The target is the signal recognition particle 19 kDa protein from Thermoprotei: MNFFPKRILWLSYFDPNIPRRLGRRIPKKSLIRRPRPEEILEACKSLGIKCEINKEKRYPRLWYQESFMITAYYDGKKTELIKSLLKILQNIIRK

The starting binder is a nanobody, numbered sequentially along its chain: EVQLVESGGGLVQAGGSLRLSCVASGIDVDLSALAWYRQPPGNERDWVATILPVGTTYADSVKGRFTVSRDNAKNTLYLQMNSLEPEDTATYYCWDRYNKIWGQGTLVTVSS

This is the structural model for those sequences.
């Protein structure tokens, strides 16, 4: 068995255009736009972390947007995972 | 091509300290998930620590004694080992989680 514990993340965590009360978990100016699902998967891959996106599940307060659920298989702290993914996404999205 | 080269191993007395280096090429250590493993003589490789761009995780057996860090300017990962015990004797390897690339290893021998 090589399964890591699941960490549930939401695409809205990384959306600079929404307030924290609606799900943002990153500093407001840390990205220029919400990442595409593909970019999340690329960031996970570059860290060797298995990630899955479920487009049938949406963040409850943002059901009307593309605020998809992300399952990351990772055995460390969720806050460190979010910050590590952000650092990679800043490199991907910056051009 | 990704390459990892460990150095800094040697003979040290119990209670002593040693700093290992892992010089990387073909990757950016600042944006990588890297790890230290060790292989005691006659045994399998054991996980020691993992470092992500943010955050570090350690095996229980080394917590408080070992510290992982990096120097982005030198593209180098470090393992600071303090309060060494004979049970820490092993060949120590640097590992790239994404590329599945191992270094060649550096031998640490801790004598009584």
């Amino acid at each position: 068995m090589n399964f890591f514990p699941k960490r549930i993340l939401w695409l809205s965590y990384f959306d600079p255009n929404i307030p924290r009360r609606l799900g943002r978990r990153i500093p407001k100016k840390s990205l220029i736009r919400r990442p595409r699902p593909e970019e999340i998967l690329e960031a996970c891959k570059s860290l060797g972390i298995k990630c899955e996106i479920n487009k049938e599940k949406r963040y409850p307060r943002l059901w009307y947007q593309e605020s998809f659920m992300i399952t990351a298989y990772y055995d460390g702290k969720k806050t460190e995972l979010i910050k590590s993914l952000l650092k990679i996404l800043q490199n991907i999205i910056r051009k | 091509e990704v390459q990892l080269v460990e150095s800094g191993g040697g003979l040290v007395q119990a209670g002593g300290s040693l700093r290992l280096s892992c010089v990387a090429s073909g990757i950016d250590v600042d944006l990588s998930a890297l790890a230290w493993y060790r292989q005691p003589p006659g045994n399998e490789r054991d996980w020691v620590a993992t470092i992500l761009p943010v955050g570090t995780t350690y095996a229980d057996s080394v917590k408080g004694r070992f510290t992982v860090s990096r120097d982005n300017a030198k593209n180098t990962l470090y393992l600071q080992m303090n309060s060494l015990e004979p049970e820490d004797t092993a060949t120590y390897y640097c590992w790239d989680r994404y590329n599945k690339i191992w270094g060649q290893g550096t031998l640490v021998t801790v004598s009584s």

All structures and outcomes here are computed predictions, and none was measured in an experiment.

Q: What happens with L52M and V54T in the binder's CDR2?

A: The design ranks far worse than the start and has no reliable pose. L52 packed against the target's Y74 and S84, while V54 met K83 and S84, with a backbone hydrogen bond to S84. A more flexible chain or an added hydroxyl may disturb this fit.

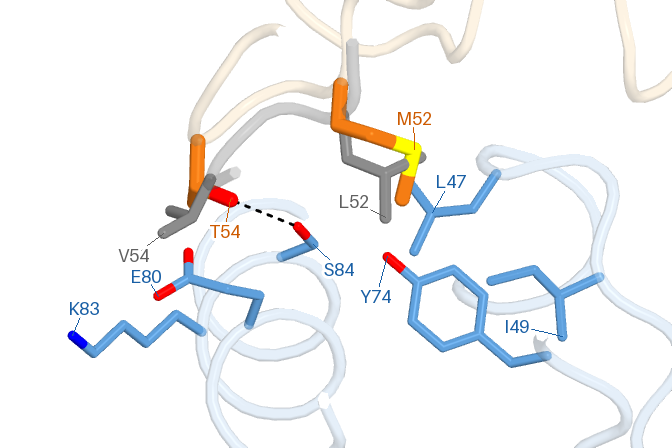
L52M and V54T near the target's Y74, K83 and S84, with old side chains gray, new ones orange and target residues blue. These views use one predicted model apiece and draw its polar contacts as dashes; only those that persist from model to model count as bonds in the text.

Q: How do D30S and L31F in CDR1 fare?

A: Predicted affinity decreases, and the binder's placement is uncertain. Serine cannot keep D30's salt bridge to the target's K87, and phenylalanine may fit poorly where L31 lay against the helix bearing K87, I88 and N91.

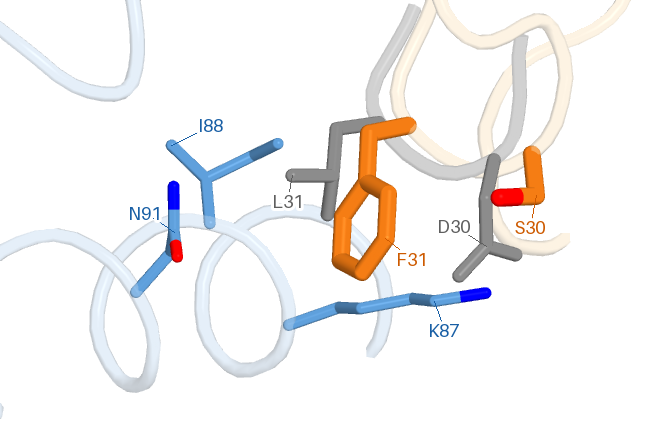
D30S and L31F beside the target's K87, I88 and N91.

Q: What does S32D in CDR1 do alone?

A: It ranks far worse, with no dependable pose. S32 only grazed the target's L47, so lost contacts explain little. A negative charge may be costly beside this nonpolar side chain.

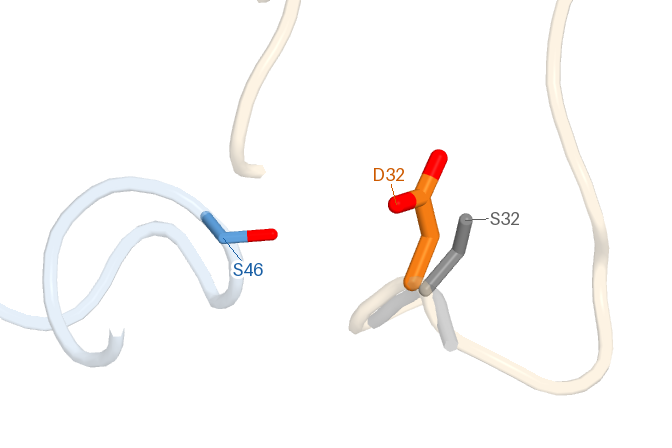
S32D near the target's S46.

Q: What about Y98T in CDR3?

A: Predicted affinity increases, and this becomes the best design so far. Tyrosine rested on the target's K45 and S46. Threonine still packs against S46 and also hydrogen bonds to its backbone. A short hydroxyl side chain seems well suited to this helix end.

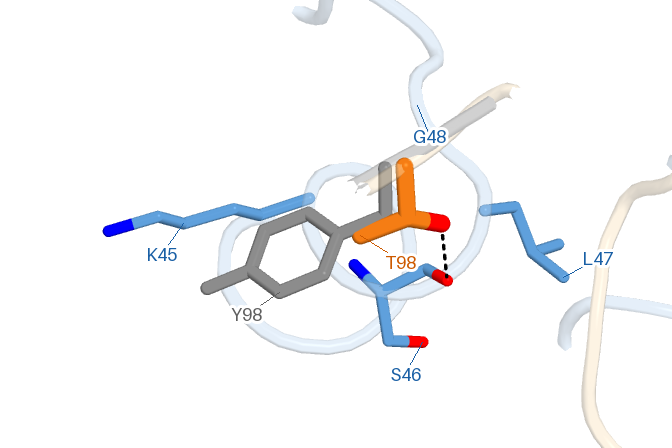
Y98T with the target's K45, S46, L47 and G48.

Q: With T98 kept, what comes of V54R in CDR2 and R97Y in CDR3?

A: The pair ranks far worse than the best design so far, and no convincing pose emerges. Arginine puts a long, positive chain where V54 packed against the target's K83, which could repel it. Tyrosine replaces R97, which hydrogen bonded to the target's G48 backbone. This design cannot separate their effects.

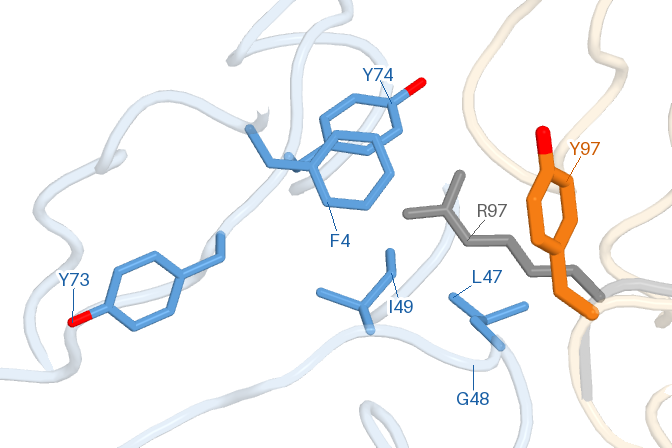
R97Y near the target's F4, L47 and G48, with the designs superimposed.

Q: How does the binder respond to A33G in CDR1 and L52Y in CDR2?

A: It ranks better, and both replacements are carried forward. A33 packed against the target's L47, whereas G33 makes a backbone-to-backbone hydrogen bond with S46. Y52 spreads over the target's L47, I49, Y74 and D75 and hydrogen bonds to D75.

The binder's L31 backbone and T57 also gain hydrogen bonds, to the target's S46 and D75 respectively, and V54 reaches the target's E80. Glycine may allow a closer approach while the ring fills more surface, though neither is tested alone.

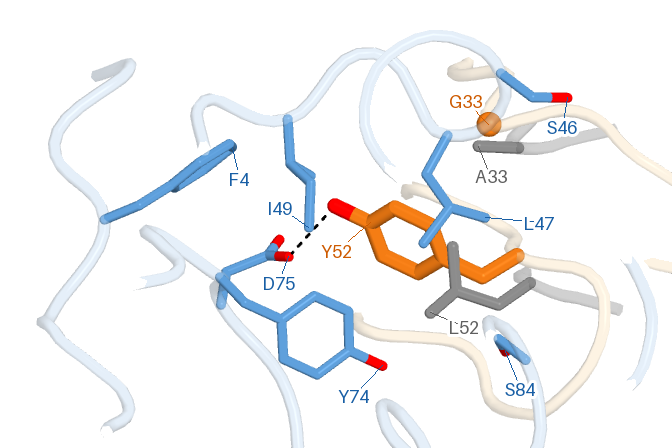
A33G and L52Y among the target's S46, L47, I49, Y74 and D75.

Q: What is the effect of S32Q in CDR1?

A: Predicted affinity is about the same, so S32 stays. Like serine, glutamine hardly touches the target's S46. Hydrogen bonds from the binder's L31 to the target's S46 and from T98 to the K45 backbone disappear at no evident cost.

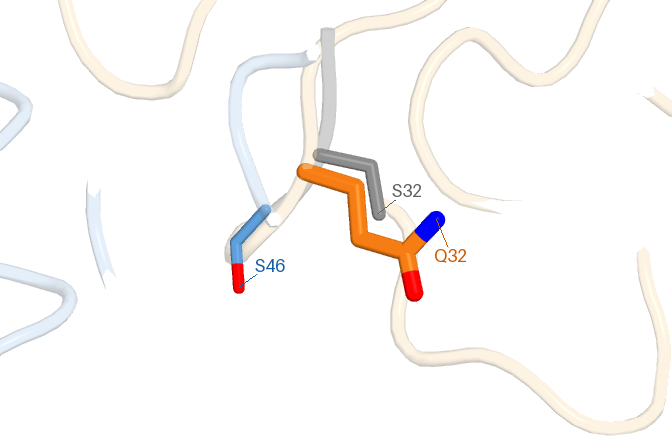
S32Q beside the target's S46.

Q: And S32V in CDR1 with R97K in CDR3?

A: The ranking hardly moves, and neither is kept. Valine also just brushes the target's S46. Lysine retains R97's packing and backbone hydrogen bond at the target's G48 but loses F4 and L47, and the binder's Y52 stops packing on the target's D75. These contacts appear dispensable here.

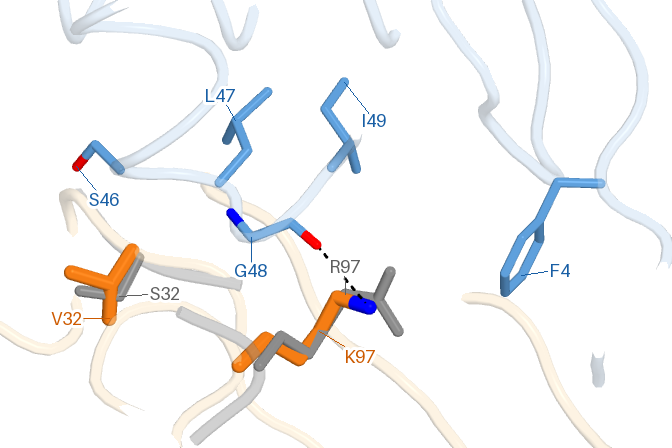
S32V and R97K near the target's F4, S46, L47 and G48.

Q: What follows from S32D and G33L, both in CDR1?

A: Predicted affinity is far lower. D32 has no stable contact, and L33 packs on the target's L47 in place of glycine's backbone bond to S46. The binder shifts, pulling L31 away from the target's S46, I88 and N91. New contacts, including a salt bridge from the binder's K63 to the target's D75, do not compensate. S32D was harmful alone, so leucine's share is unclear.

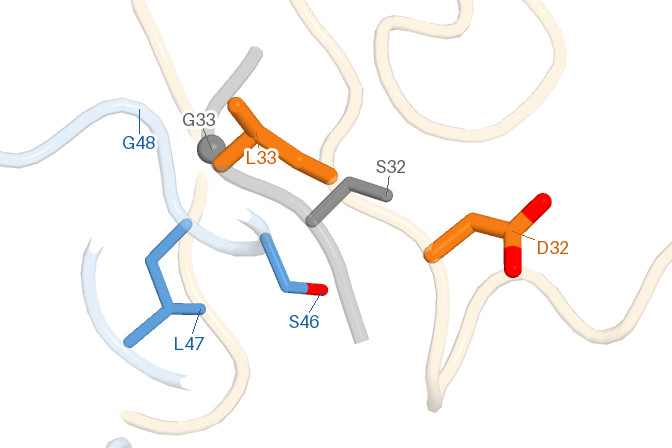
S32D and G33L by the target's S46, L47 and G48.

Q: What does P53Y in CDR2 do?

A: It ranks far worse and yields no trustworthy pose. P53 sat against the target's L47, S84 and I88, where two helices meet. Tyrosine is probably too bulky there, and it also removes proline's restraint on the loop.

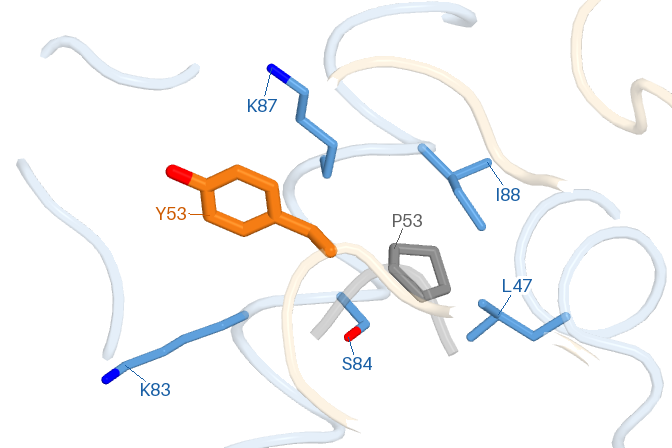
P53Y with the target's L47, S84 and I88.

Q: How about L31R in CDR1 with P53Q in CDR2?

A: Predicted affinity decreases sharply, and the pose is unresolved. Both original residues packed against the target's I88. Long polar chains probably suit that nonpolar surface poorly, and arginine would bring positive charge near the target's K87.

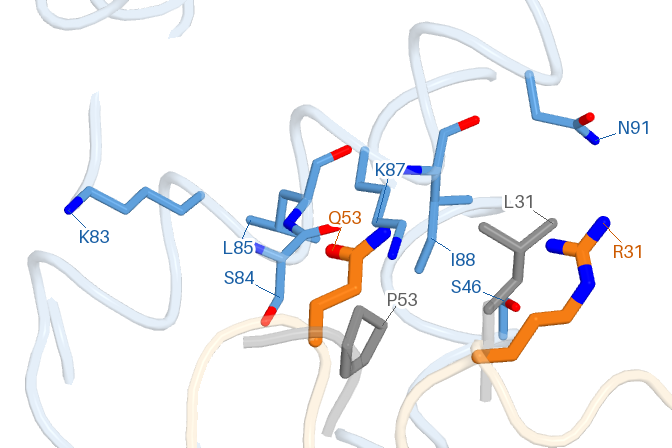
L31R and P53Q near the target's S84, K87, I88 and N91, with the designs superimposed.

Q: Where do S32G in CDR1 and Y52F in CDR2 leave the design?

A: It ranks worse. G32 makes only glancing contact with the target. F52 still covers the target's L47, I49 and Y74 but, lacking a hydroxyl, loses D75. The binder's L31 and G33 also lose their backbone bonds to the target's S46. The missing hydroxyl or a looser CDR1 could be responsible.

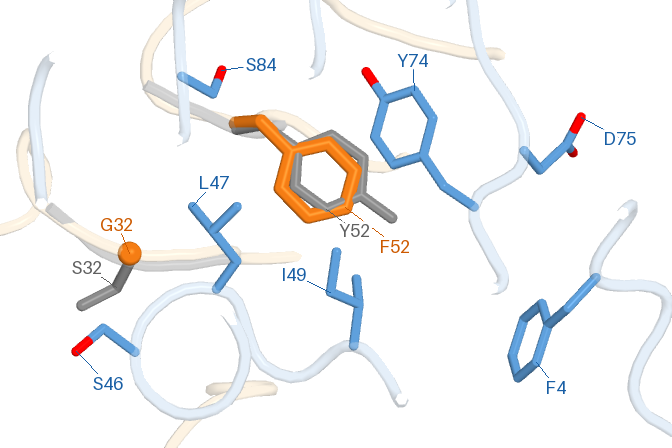
S32G and Y52F among the target's S46, L47, I49, Y74 and D75.

Q: What changes with L31I in CDR1 and T57V in CDR2?

A: Predicted affinity is essentially unchanged, and the pair is set aside. I31 keeps the target's I88 and the backbone bond to S46 but leaves K87 and N91. V57 packs on the target's D75 without threonine's hydrogen bond. Both positions seem to tolerate nonpolar replacements of similar size.

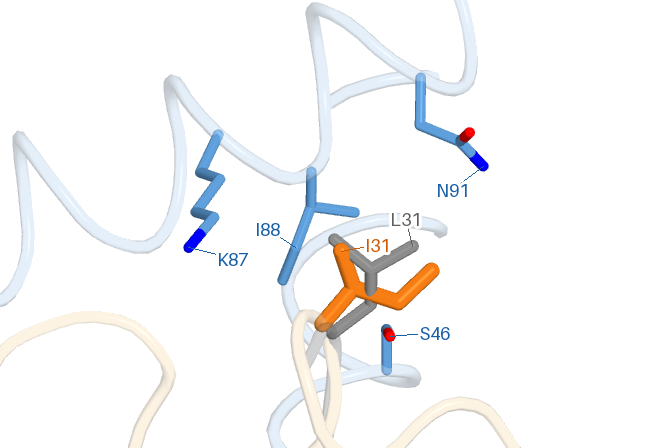
L31I beside the target's S46, K87, I88 and N91.

Q: What about L31W and T57Y at the same positions?

A: This design ranks far worse. W31 still packs on the target's K87, I88 and N91 but loses the backbone bond to S46. Y57 exchanges the target's D75 for hydrogen bonds to Y74, E80 and the K77 backbone, and the binder's Y52 stops packing on D75. The contacts do not readily explain so large a drop, though the big rings may strain the fit.

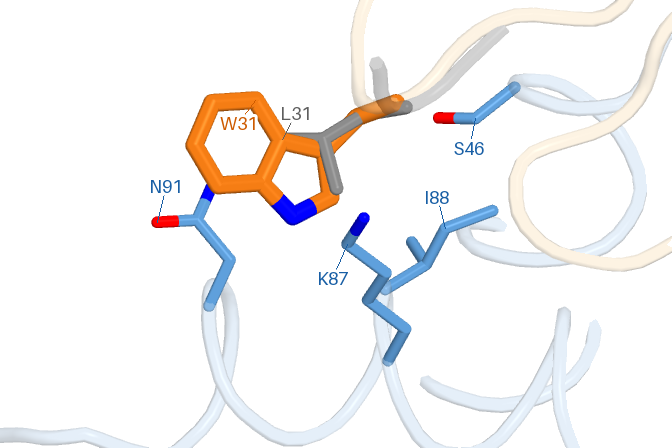
L31W beside the target's S46, K87, I88 and N91.

Q: How do G33A in CDR1 and P53N in CDR2 perform?

A: Predicted affinity is much lower, with no settled pose. Alanine restores a methyl where G33 bonded to the target's S46, and asparagine puts an amide where P53 met L47 and I88. Earlier designs docked with A33, so losing proline is the likelier cause.

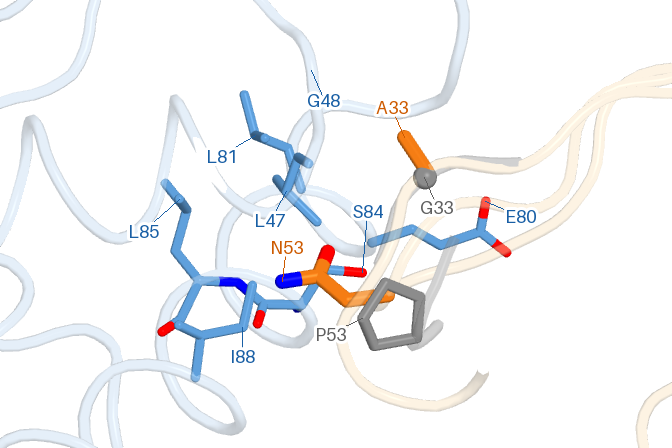
G33A and P53N near the target's L47, S84 and I88, with the designs superimposed.

Q: What results from G33L in CDR1 with T98S in CDR3?

A: The design ranks worse. L33 packs on the target's L47, but the backbone bonds from binder positions 31 and 33 to S46 vanish, and Y52 loses packing on L47 and D75. S98 keeps threonine's hydrogen bond to the target's S46 backbone while losing K45 and G48. Leucine may hold CDR1 away, and serine offers less surface.

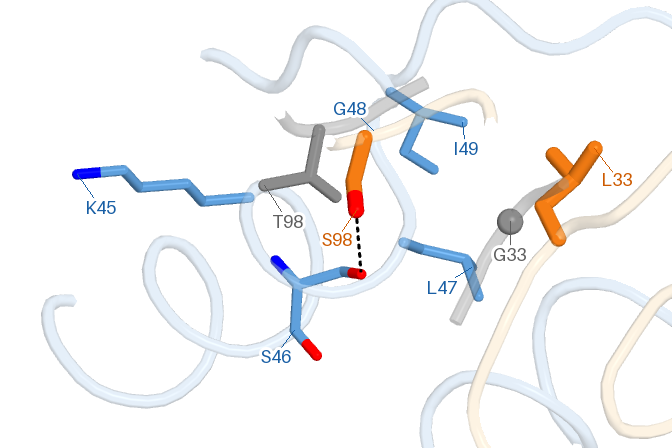
G33L and T98S along the target's K45, S46, L47 and G48.

Q: What happens with P53L and T57H in CDR2?

A: Predicted affinity falls steeply, and the binder cannot be placed with confidence. Histidine replaces T57, which bonded to the target's D75. Leucine is nonpolar like the proline that lay against the target's L47 and I88, so proline's compact shape may matter too, although the effects are not separated.

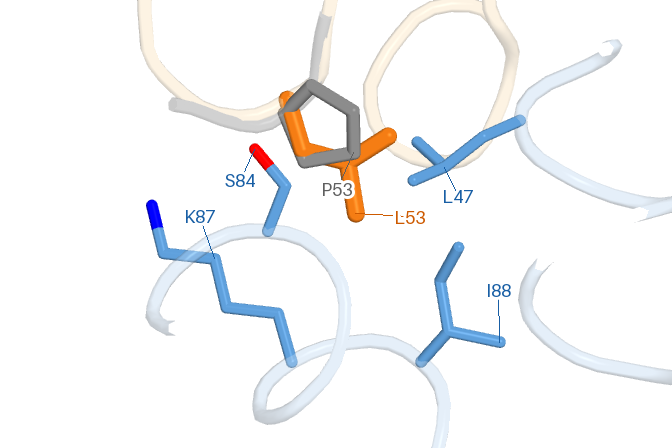
P53L with the target's L47, S84, K87 and I88.

Q: And G33E in CDR1 with P53S in CDR2?

A: They rank far worse and leave the pose in doubt. Glutamate adds bulk and charge where G33 lay close to the target's S46. Serine is small but lacks the rigid ring that packed on the target's L47 and I88. Either could spoil the fit.

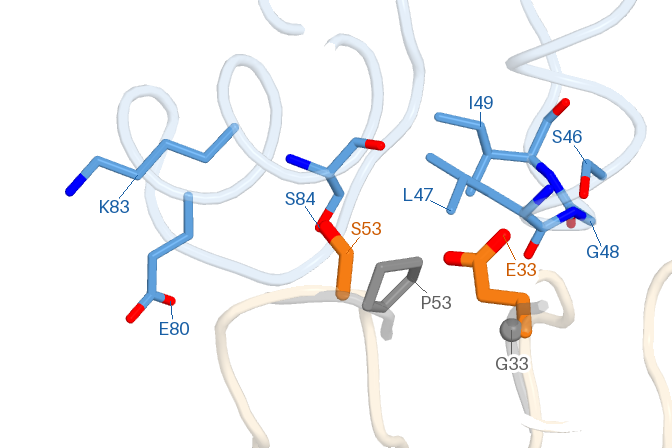
G33E and P53S near the target's S46, L47 and S84, with the designs superimposed.

Q: What do L31P in CDR1 and R97Y in CDR3 do together?

A: Predicted affinity is higher, and both are kept. P31 retains packing on the target's K87, I88 and N91 without the backbone bond to S46. Y97 lies across the target's S46, L47 and G48, replacing arginine's backbone hydrogen bonds and F4 contact.

The binder shifts, bringing its framework W47 onto the target's N2 and F4, and P53 onto K87. Its D30 loses the salt bridge to K87, and Y52 loses D75. New packing may outweigh these polar losses, but neither replacement can take sole credit. R97Y ranked far worse alongside V54R, which points to that partner or the different background.

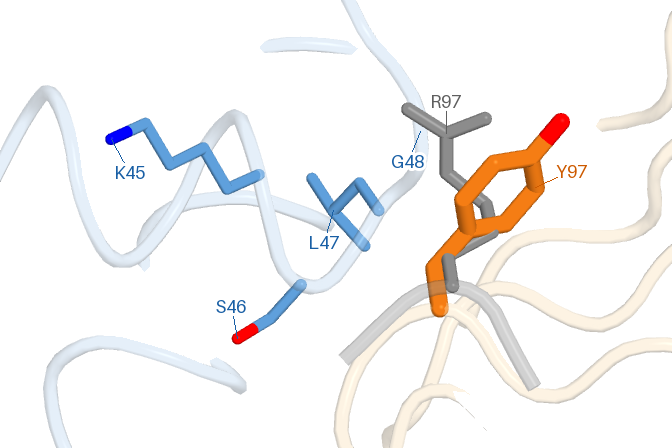
R97Y along the target's K45, S46, L47 and G48, with the designs superimposed.

The best design overall carries L31P, A33G, L52Y, R97Y and Y98T. It ranks far better than the start, and its interface is predicted with confidence.

Its sequence is: EVQLVESGGGLVQAGGSLRLSCVASGIDVDPSGLAWYRQPPGNERDWVATIYPVGTTYADSVKGRFTVSRDNAKNTLYLQMNSLEPEDTATYYCWDYTNKIWGQGTLVTVSS

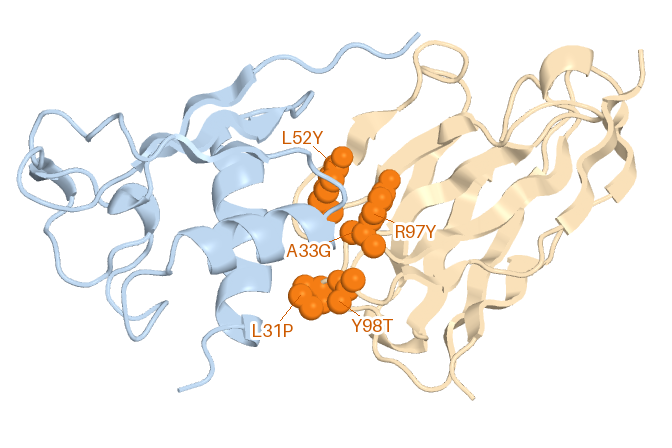
The final complex, with the target pale blue, the binder pale orange and side chains that differ from the start as orange spheres.

Q: What does this target want from a binder?

A: The predictions favor a close fit around the target's S46, L47 and G48. Glycine at binder position 33 and threonine at 98 supply backbone-directed hydrogen bonds, while tyrosines at 52 and 97 cover the neighboring surface, with Y52 extending to the target's I49 and Y74.

Along the target's helix from E80 to N91, they favor compact nonpolar side chains: proline at binder position 31, where leucine and isoleucine are also tolerated, proline at 53 and valine at 54. At the edges, the binder's W47 and D60 meet the target's N-terminus, while T57 and K63 meet D75.

The predictions argue against replacing P53 or putting aspartate at 32, although glutamine or valine is tolerated there. Designs with large side chains at 31, 33, 54 or 57 also rank worse, though always with a second replacement. Overall, the predictions favor a snug shape over keeping every hydrogen bond or salt bridge.